# Side-chain replacements in a minibinder against a HEPN domain-containing protein

The target is a HEPN domain-containing protein from *Glaesserella parasuis*.

Target sequence: MIKHTELIERAEILSKQSSEIEWRDSIKHSYYYFYHELNQFLSKHKIDLMDKSYGEHQFAIEKLKSIENRSAKTLARYVQILKDKRVISCYKLDANVSQFQARQQLKECQNAIIKLKELDTLLQEK

Starting binder: SKKARRILDKIVKQIKKLVKKLSKLIKELKKYKDDSDESMIIKLKINTVLGNIYNLILQYFAVLNA

Folding the sequences together gives this model.
């Protein structure tokens, strides 16, 4: 058992290494850190959908899109791009993945967390 | 070599295309407040283009130094 904060700590360490496989793992860990935060947020506010046909990651994005709030819909678009970068890192062996991209993903996932916390506060103030 | 020159020219062409895309995104970004939702998405797209340009520059020098 691990704390989800260990994911982002590991992502930072990996992003500073010298191999593409480590940079790919950094991108993956950065994304999963955000993904776990997103699922906690969705559960807390009881956001769900009747249509369960999506894969896990896409289902979380669709739930976020379903919130009647402009910031939530924009965050969903942001998260879709982060998910796509994780897919490239995990499955597209022929793609080039640089340390620069690993460090971008780390920062971008942290930015998404900040926006998620802002949204969390907004939904509590109702 | 002639083959290496062709590869280098192709990489430069791809970089030029991405620099044009980057310029359009920077112009679009200027339309919005720094902390707006719209700027957040555009910044993410800019970062994606920058990452792709960075990779092409690395490829350029890998071919040049081969």
């Amino acid at each position: 058992m691990i704390k989800h904060t260990e994911l982002i700590e590991r992502a930072e360490i990996l992003s500073k290494q010298s191999s593409e496989i480590e940079w790919r793992d950094s991108i993956k860990h950065s994304y999963y850190y955000f993904y776990h935060e997103l699922n906690q947020f969705l559960s807390k506010h009881k956001i769900d959908l009747m249509d369960k046909s999506y894969g896990e990651h896409q289902f979380a994005i669709e739930k976020l899109k379903s919130i009647e709030n402009r910031s939530a819909k924009t965050l969903a678009r942001y998260v879709q791009i982060l998910k796509d970068k994780r897919v490239i890192s995990c499955y597209k062996l022929d793609a080039n993945v640089s340390q620069f991209q690993a460090r971008q993903q780390l920062k971008e996932c942290q930015n998404a967390i900040i926006k998620l916390k802002e949204l969390d506060t907004l939904l509590q103030e109702k | 070599s002639k083959k290496a020159r062709r590869i280098l020219d192709k990489i430069v062409k791809q970089i030029k295309k991405l620099v044009k895309k980057l310029s359009k995104l920077i112009k679009e970004l200027k339309k919005y407040k720094d902390d707006s939702d719209e700027s957040m998405i555009i910044k993410l797209k800019i970062n994606t283009v920058l990452g792709n340009i960075y990779n092409l520059i690395l490829q350029y020098f890998a071919v040049l130094n081969a």

Every structure and binding outcome here is predicted, and none is measured.

## 1. D37E/N55E

D37E/N55E is predicted to impair binding severely. In the starting design, our first template, D37 hydrogen-bonds to target S71 and pairs with K115, while N55 hydrogen-bonds to target S98, Q101 and the N96 backbone. The new design has no reliable placement. Glutamate cannot donate hydrogen bonds as asparagine does, which may matter at 55, but the two effects cannot be separated here.

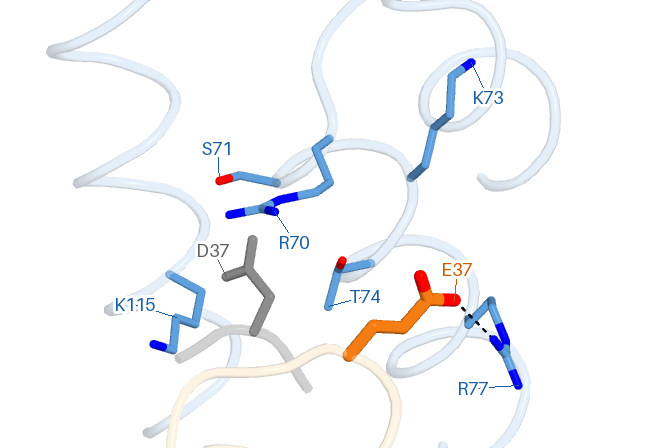
D37E, with the old side chain gray, the new one orange, and target R70, S71, K73, T74, R77 and K115 blue. Each close-up shows one of several predicted models, with close polar atoms joined by dashes; some don't hold up in repeat predictions, and the text doesn't count them.

## 2. M40Y/G51Q

M40Y/G51Q underperforms badly in silico. The template's M40 rests against target Y78 and K115, and G51 just grazes target F100, Q101 and Q104. With both enlarged, no convincing complex forms, perhaps because one or both crowd the helix off the surface.

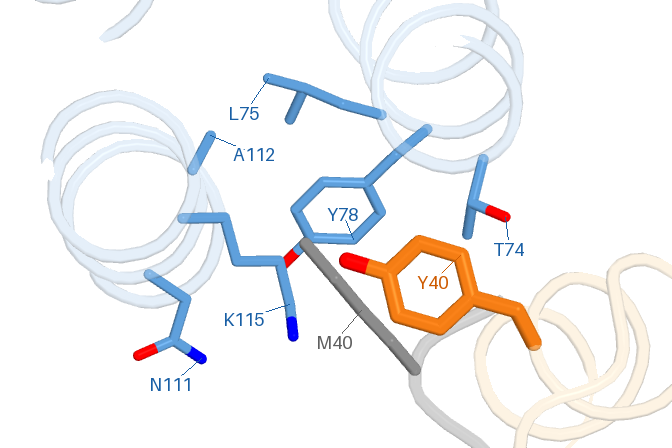
M40Y beside target residues including Y78, N111 and K115.

## 3. I41V/N52E

I41V/N52E outperforms the template in silico and replaces it. I41 lies across target T74, R77 and Y78, whereas valine keeps only Y78 in this model. Its neighbors gain packing: M40 on target N111, L44 on L82, and K45 on I81. The smaller side chain may let the helix settle more snugly. Position 52 only brushes target Q101 before and after, though a contribution from it cannot be excluded.

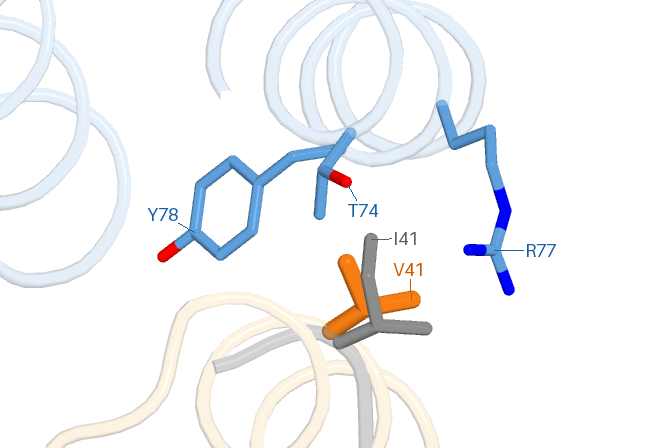
I41V with target T74, R77 and Y78.

## 4. D37Q/M40I/N47R/Q59Y

The prediction for D37Q/M40I/N47R/Q59Y is strongly harmful, with no dependable binding mode. Q37 lacks the charge that pairs with target K115, and I40 puts a branched side chain by target Y78. A long arginine replaces N47, which hydrogen-bonds to target Q104 and E108, and Y59 adds bulk near target N96. Any of these could contribute.

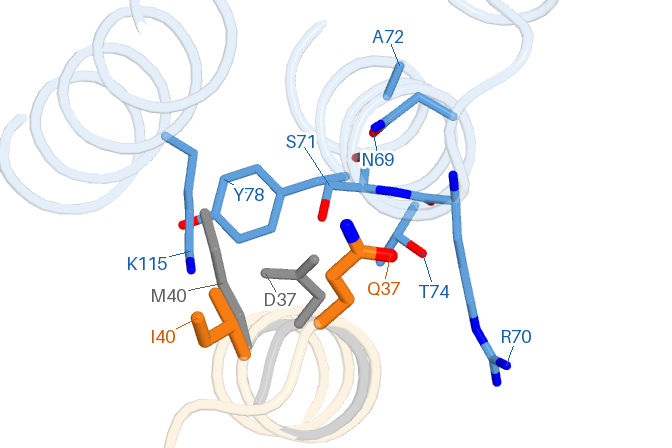
D37Q and M40I, overlaid on the template's pose, near target S71, T74, Y78 and K115.

## 5. S36R/E52N

S36R/E52N is predicted to improve binding, and this design becomes the template. S36 has no lasting contact, but arginine reaches target E118 for a salt bridge, despite lying near the positive K115. Binder D35 also gains a salt bridge to target R70. Position 52 returns to asparagine and still only skims target Q101. The new charge pairs are a plausible explanation, although neither replacement is tested alone.

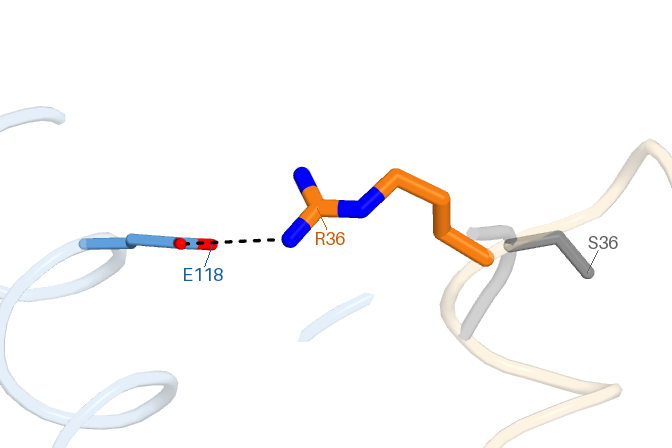
S36R with target E118.

## 6. S1N/M40F/G51V/N55S

In silico, S1N/M40F/G51V/N55S underperforms. Position 1 is off the interface, and F40 keeps methionine's target partners, Y78, N111 and K115. V51 adds packing on target F100, Q101 and Q104, while binder T48 and L58 pick up Q104 and F100, respectively. However, S55 bonds only to target S98, giving up N96 and Q101. Binder V41 also leaves target Y78, and Y54 leaves S98. These losses may outweigh the added contacts.

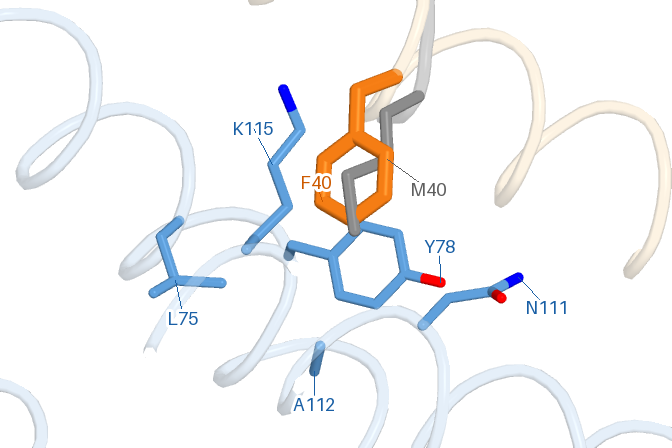
M40F among target L75, Y78, N111, A112 and K115.

## 7. K45Q/G51T/Y54H/N55L

Predicted binding is greatly impaired by K45Q/G51T/Y54H/N55L. Q45 stays on target I81 without lysine's repulsion from R77, and T51 gains contact with target Q101 and Q104. But H54 loses tyrosine's packing on target S98 and F100, and L55 merely leans on target N96, its side chain unable to hydrogen-bond. Binder N47 also loses target E108. The changes at 54 and 55 look the likeliest causes.

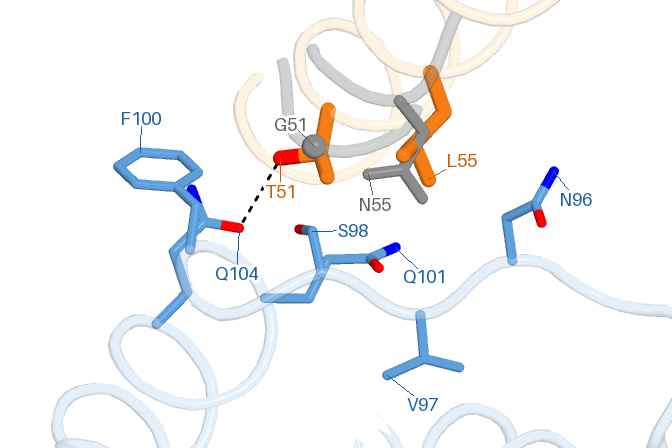
N55L and G51T facing target N96, V97, S98, F100, Q101 and Q104.

## 8. L8M/N65M

L8M/N65M is predicted to be harmless, with no clear gain, so the template stays. Binder position 8 is in the first helix and 65 at the end of the second. Neither engages the target steadily before or after, which fits the neutral result.

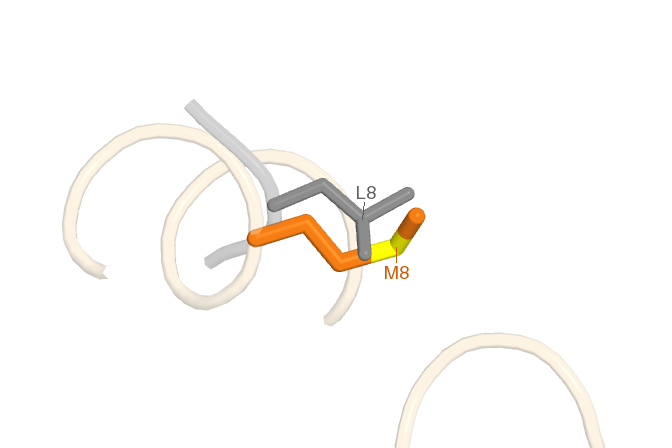
L8M, with no target residue near enough to draw.

## 9. D35L/E38R/V41M/L44E

D35L/E38R/V41M/L44E underperforms by a wide margin in silico and cannot be placed with confidence. In the template, D35 and E38 pair with target R70 and R77; the replacements remove one charge and reverse the other. M41 adds length beside target T74 and Y78. L44 nestles among target Y78, I81, L82 and E108, so glutamate there would probably bury a charge next to another acid.

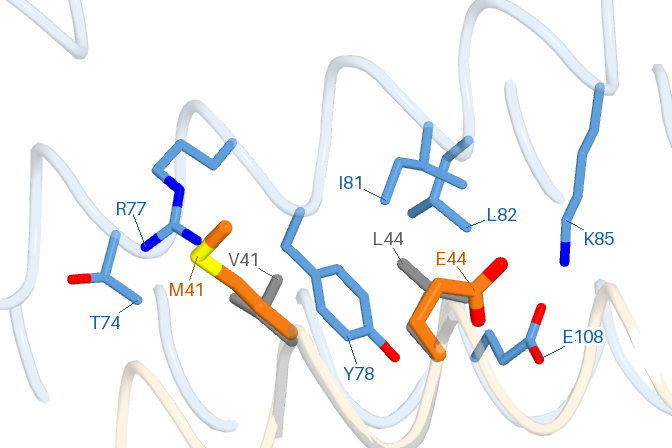
L44E and V41M, superimposed on the template's pose, with target T74, Y78, I81, L82 and E108.

## 10. D37V/N47H/T48M/Y54V

D37V/N47H/T48M/Y54V is predicted to be very harmful, leaving the binder's position uncertain. Valine cannot reproduce D37's polar bonds to target S71 and K115, and methionine lacks the hydroxyl that T48 offers target K85. H47 alters the partner of target E108, while V54 is probably too short to cover target F100. With changes all along the helix, none can be singled out.

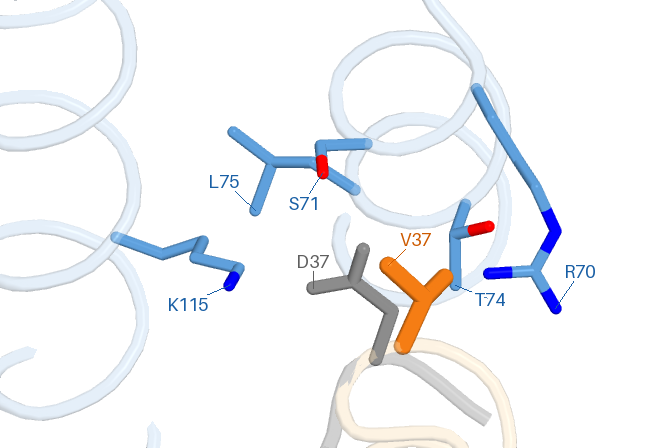
D37V, laid onto the template's pose, near target R70, S71, T74, L75 and K115.

## 11. R36N/N47K

With R36N/N47K, predicted binding is sharply impaired. K47 turns a hydrogen bond with target E108 into a salt bridge and makes a backbone hydrogen bond to Q104. Yet N36 loses target E118, binder D35 loses R70, and M40 loses N111. The new charge pair apparently does not make up for a looser start to the helix, and lysine may carry a cost of its own.

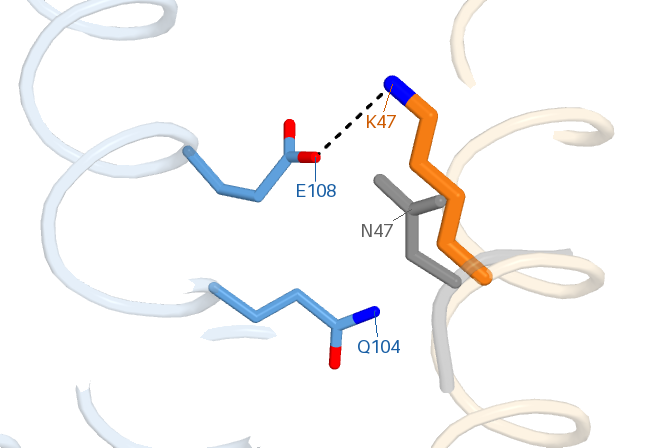
N47K with target Q104 and E108.

## 12. M40F/L44D/T48D/G51V

M40F/L44D/T48D/G51V heavily underperforms in silico, with no trustworthy complex. F40 and V51 both allow docking in design 6, so suspicion falls on the aspartates. D44 puts a short, charged group where leucine covers target Y78, I81 and L82. D48 could in principle pair with target K85, but lacks threonine's methyl group for packing.

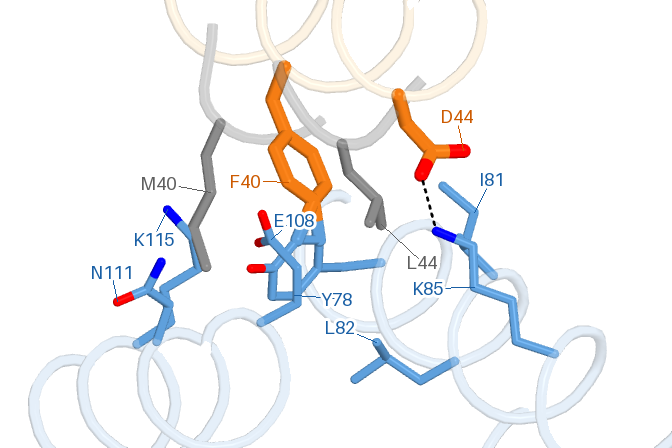
L44D and M40F with target residues including Y78, I81, L82, E108 and K115.

## 13. M40Y/L44I/N47S/L50D

The set M40Y/L44I/N47S/L50D is predicted to impair binding greatly, and no clear pose emerges. Y40 brings a hydroxyl to the packing site by target Y78, S47 shortens the reach to target E108, and D50 sets a charge near target F100. Isoleucine keeps binder position 44 hydrophobic, but branches closer to the backbone and may fit less well. The individual effects remain unresolved.

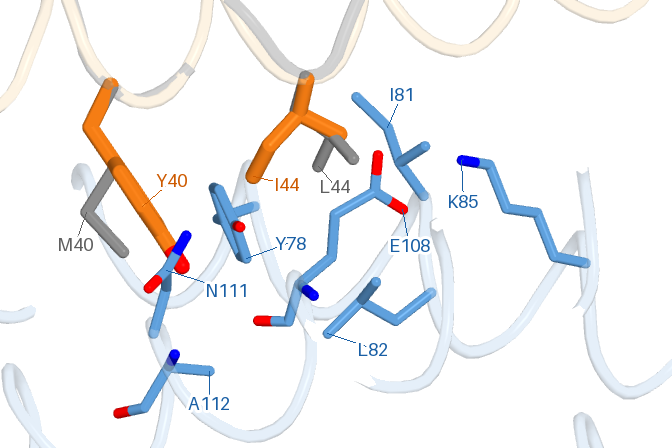
L44I and M40Y, overlaid on the template's pose, near target Y78, I81, L82, E108 and N111.

## 14. M40F/L44I/G51Q/Q59T

Prediction finds M40F/L44I/G51Q/Q59T highly harmful, without a settled binding mode. F40 has already been accommodated, and the template's Q59 hardly meets target N96. That points tentatively to I44, which changes the shape presented to target I81 and L82, or Q51, which needs room beside target F100 and Q101. Each also appears in an earlier design that docks unreliably.

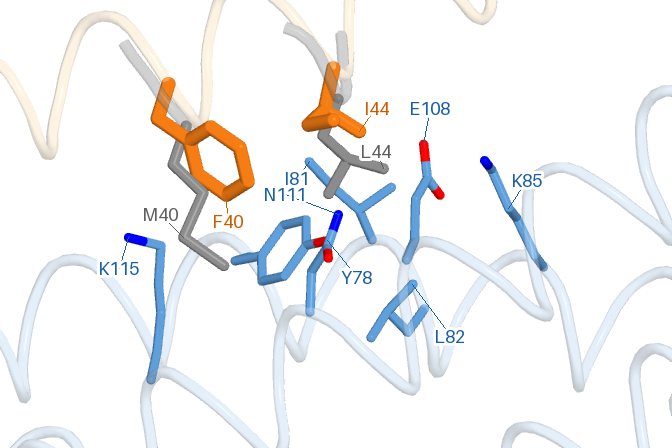
M40F and L44I with target residues including Y78, I81, L82, N111 and K115.

## 15. K45D/T48M

K45D/T48M underperforms severely in silico. An acid at 45 might seem to suit nearby target R77, but the design finds no reliable pose. K45 also lies against target I81, packing that aspartate would struggle to supply, and aspartate is a poor helix former. Losing T48's hydrogen bond to target K85 could equally be responsible.

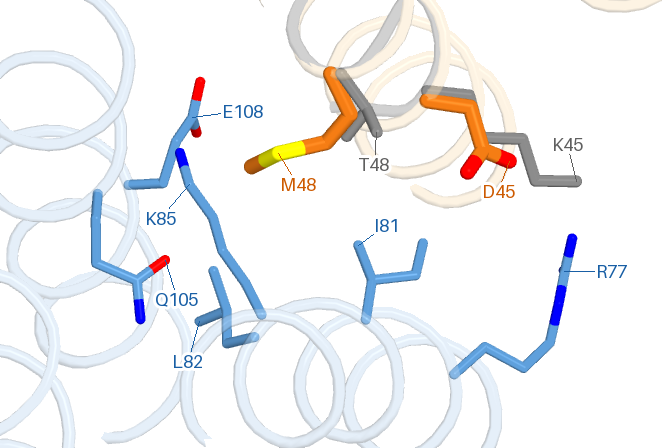
T48M and K45D with target residues including R77, I81 and K85.

## 16. D37E/S39V/M40F/N55T

D37E/S39V/M40F/N55T is predicted to be helpful and gives the new template. E37 keeps the salt bridge to target K115, moves its hydrogen bond from S71 to T74, and extends its packing to R70. F40 adds target T74 to methionine's contacts, while V39 makes no steady contact. T55 gives up the bond to the target's N96 backbone, but keeps those to S98 and Q101 and rests against N96 and S98.

Elsewhere, binder E38 gains a salt bridge to target R70, V41 shifts from Y78 to R77, and N47 loses E108. Broader packing with most polar links intact may explain the gain, though no single replacement can claim it. E37's presence here suggests that N55E is the greater problem in design 1.

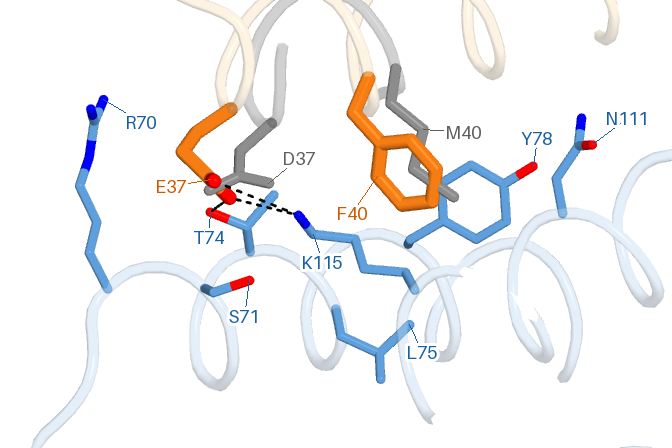
D37E and M40F among target R70, S71, T74, L75, Y78, N111 and K115.

## 17. E37W/E38D/V41E/K45Q

Against the new template, E37W/E38D/V41E/K45Q greatly underperforms in silico, and its placement is uncertain. Tryptophan adds bulk and removes the acid that pairs with target K115. D38 shortens the reach to target R70 and R77, and E41 puts a charge at a packing position. Q45 still contacts target I81 in design 7, making it a less obvious culprit.

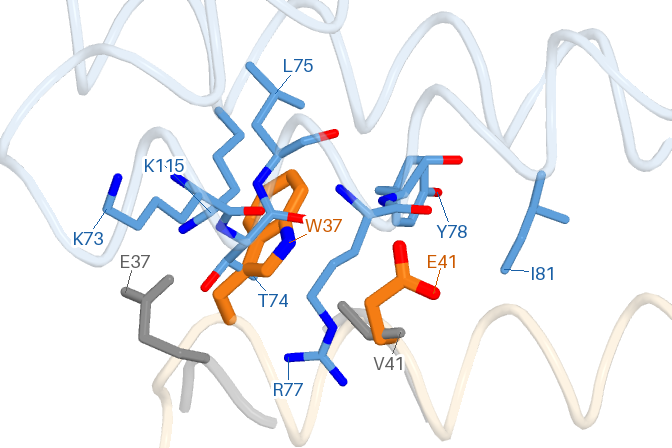
E37W and V41E, superimposed on the template's pose, near target T74, R77, Y78 and K115.

## 18. E38K/L44E

E38K/L44E is predicted to be very harmful and yields no credible complex. K38 presents a positive charge to target R70 and R77, both partners of the template's glutamate. E44 again brings an acid to the hydrophobic patch of target Y78, I81 and L82. Either could be enough to unsettle the binder.

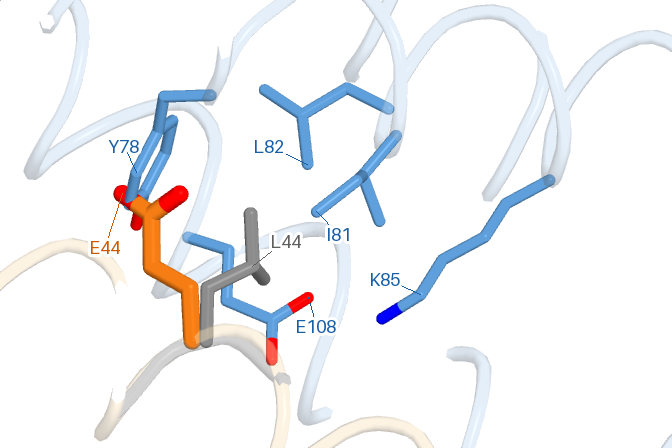
L44E, laid onto the template's pose, with target Y78, I81, L82, K85 and E108.

## What the predictions favor

Design 16 is the best overall and far outperforms the start in silico. It carries S36R/D37E/S39V/M40F/I41V/N55T, and its interface is confidently predicted.

Final binder: SKKARRILDKIVKQIKKLVKKLSKLIKELKKYKDDREEVFVIKLKINTVLGNIYTLILQYFAVLNA

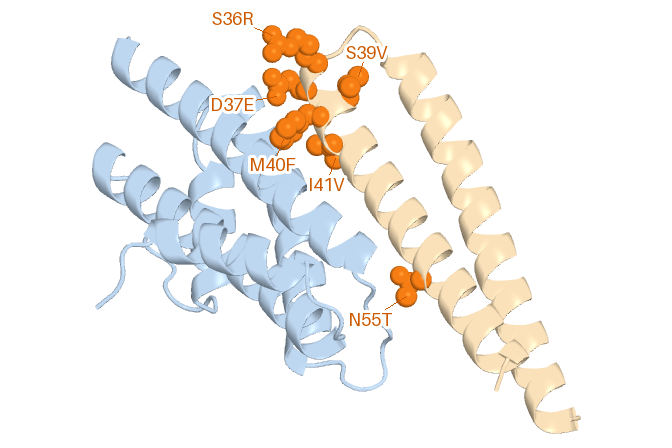
The final complex, with the target pale blue, the binder pale orange and side chains that differ from the start as orange spheres.

The predictions favor a helix that presents acids at one end, hydrophobic residues in the middle and neutral polar groups farther along. Binder D35, E37 and E38 meet the target's basic R70, R77 and K115. Arginine at 36 accompanies a gain, although its bridge to target E118 is not among the final model's contacts.

In the middle, the better designs have methionine or phenylalanine at 40, a compact valine at 41, and leucine at 44 against target Y78, I81 and L82. They also retain K45 on target I81, N47 by Q104 and T48 on K85. Farther along, they keep glycine at 51, tyrosine at 54 against target F100, and threonine or asparagine at 55, bonding to both S98 and Q101. In the final model, binder N52 and Q59 add hydrogen bonds to target Q101 and N96.

The predictions disfavor designs that put an acid at 44, remove the charge at 37, reverse it at 38, place a long basic residue at 47, enlarge 51 or strip the hydrogen bonds from 48 or 55. Because every design changes several residues at once, these preferences are inferred from combinations and remain less certain for any one position.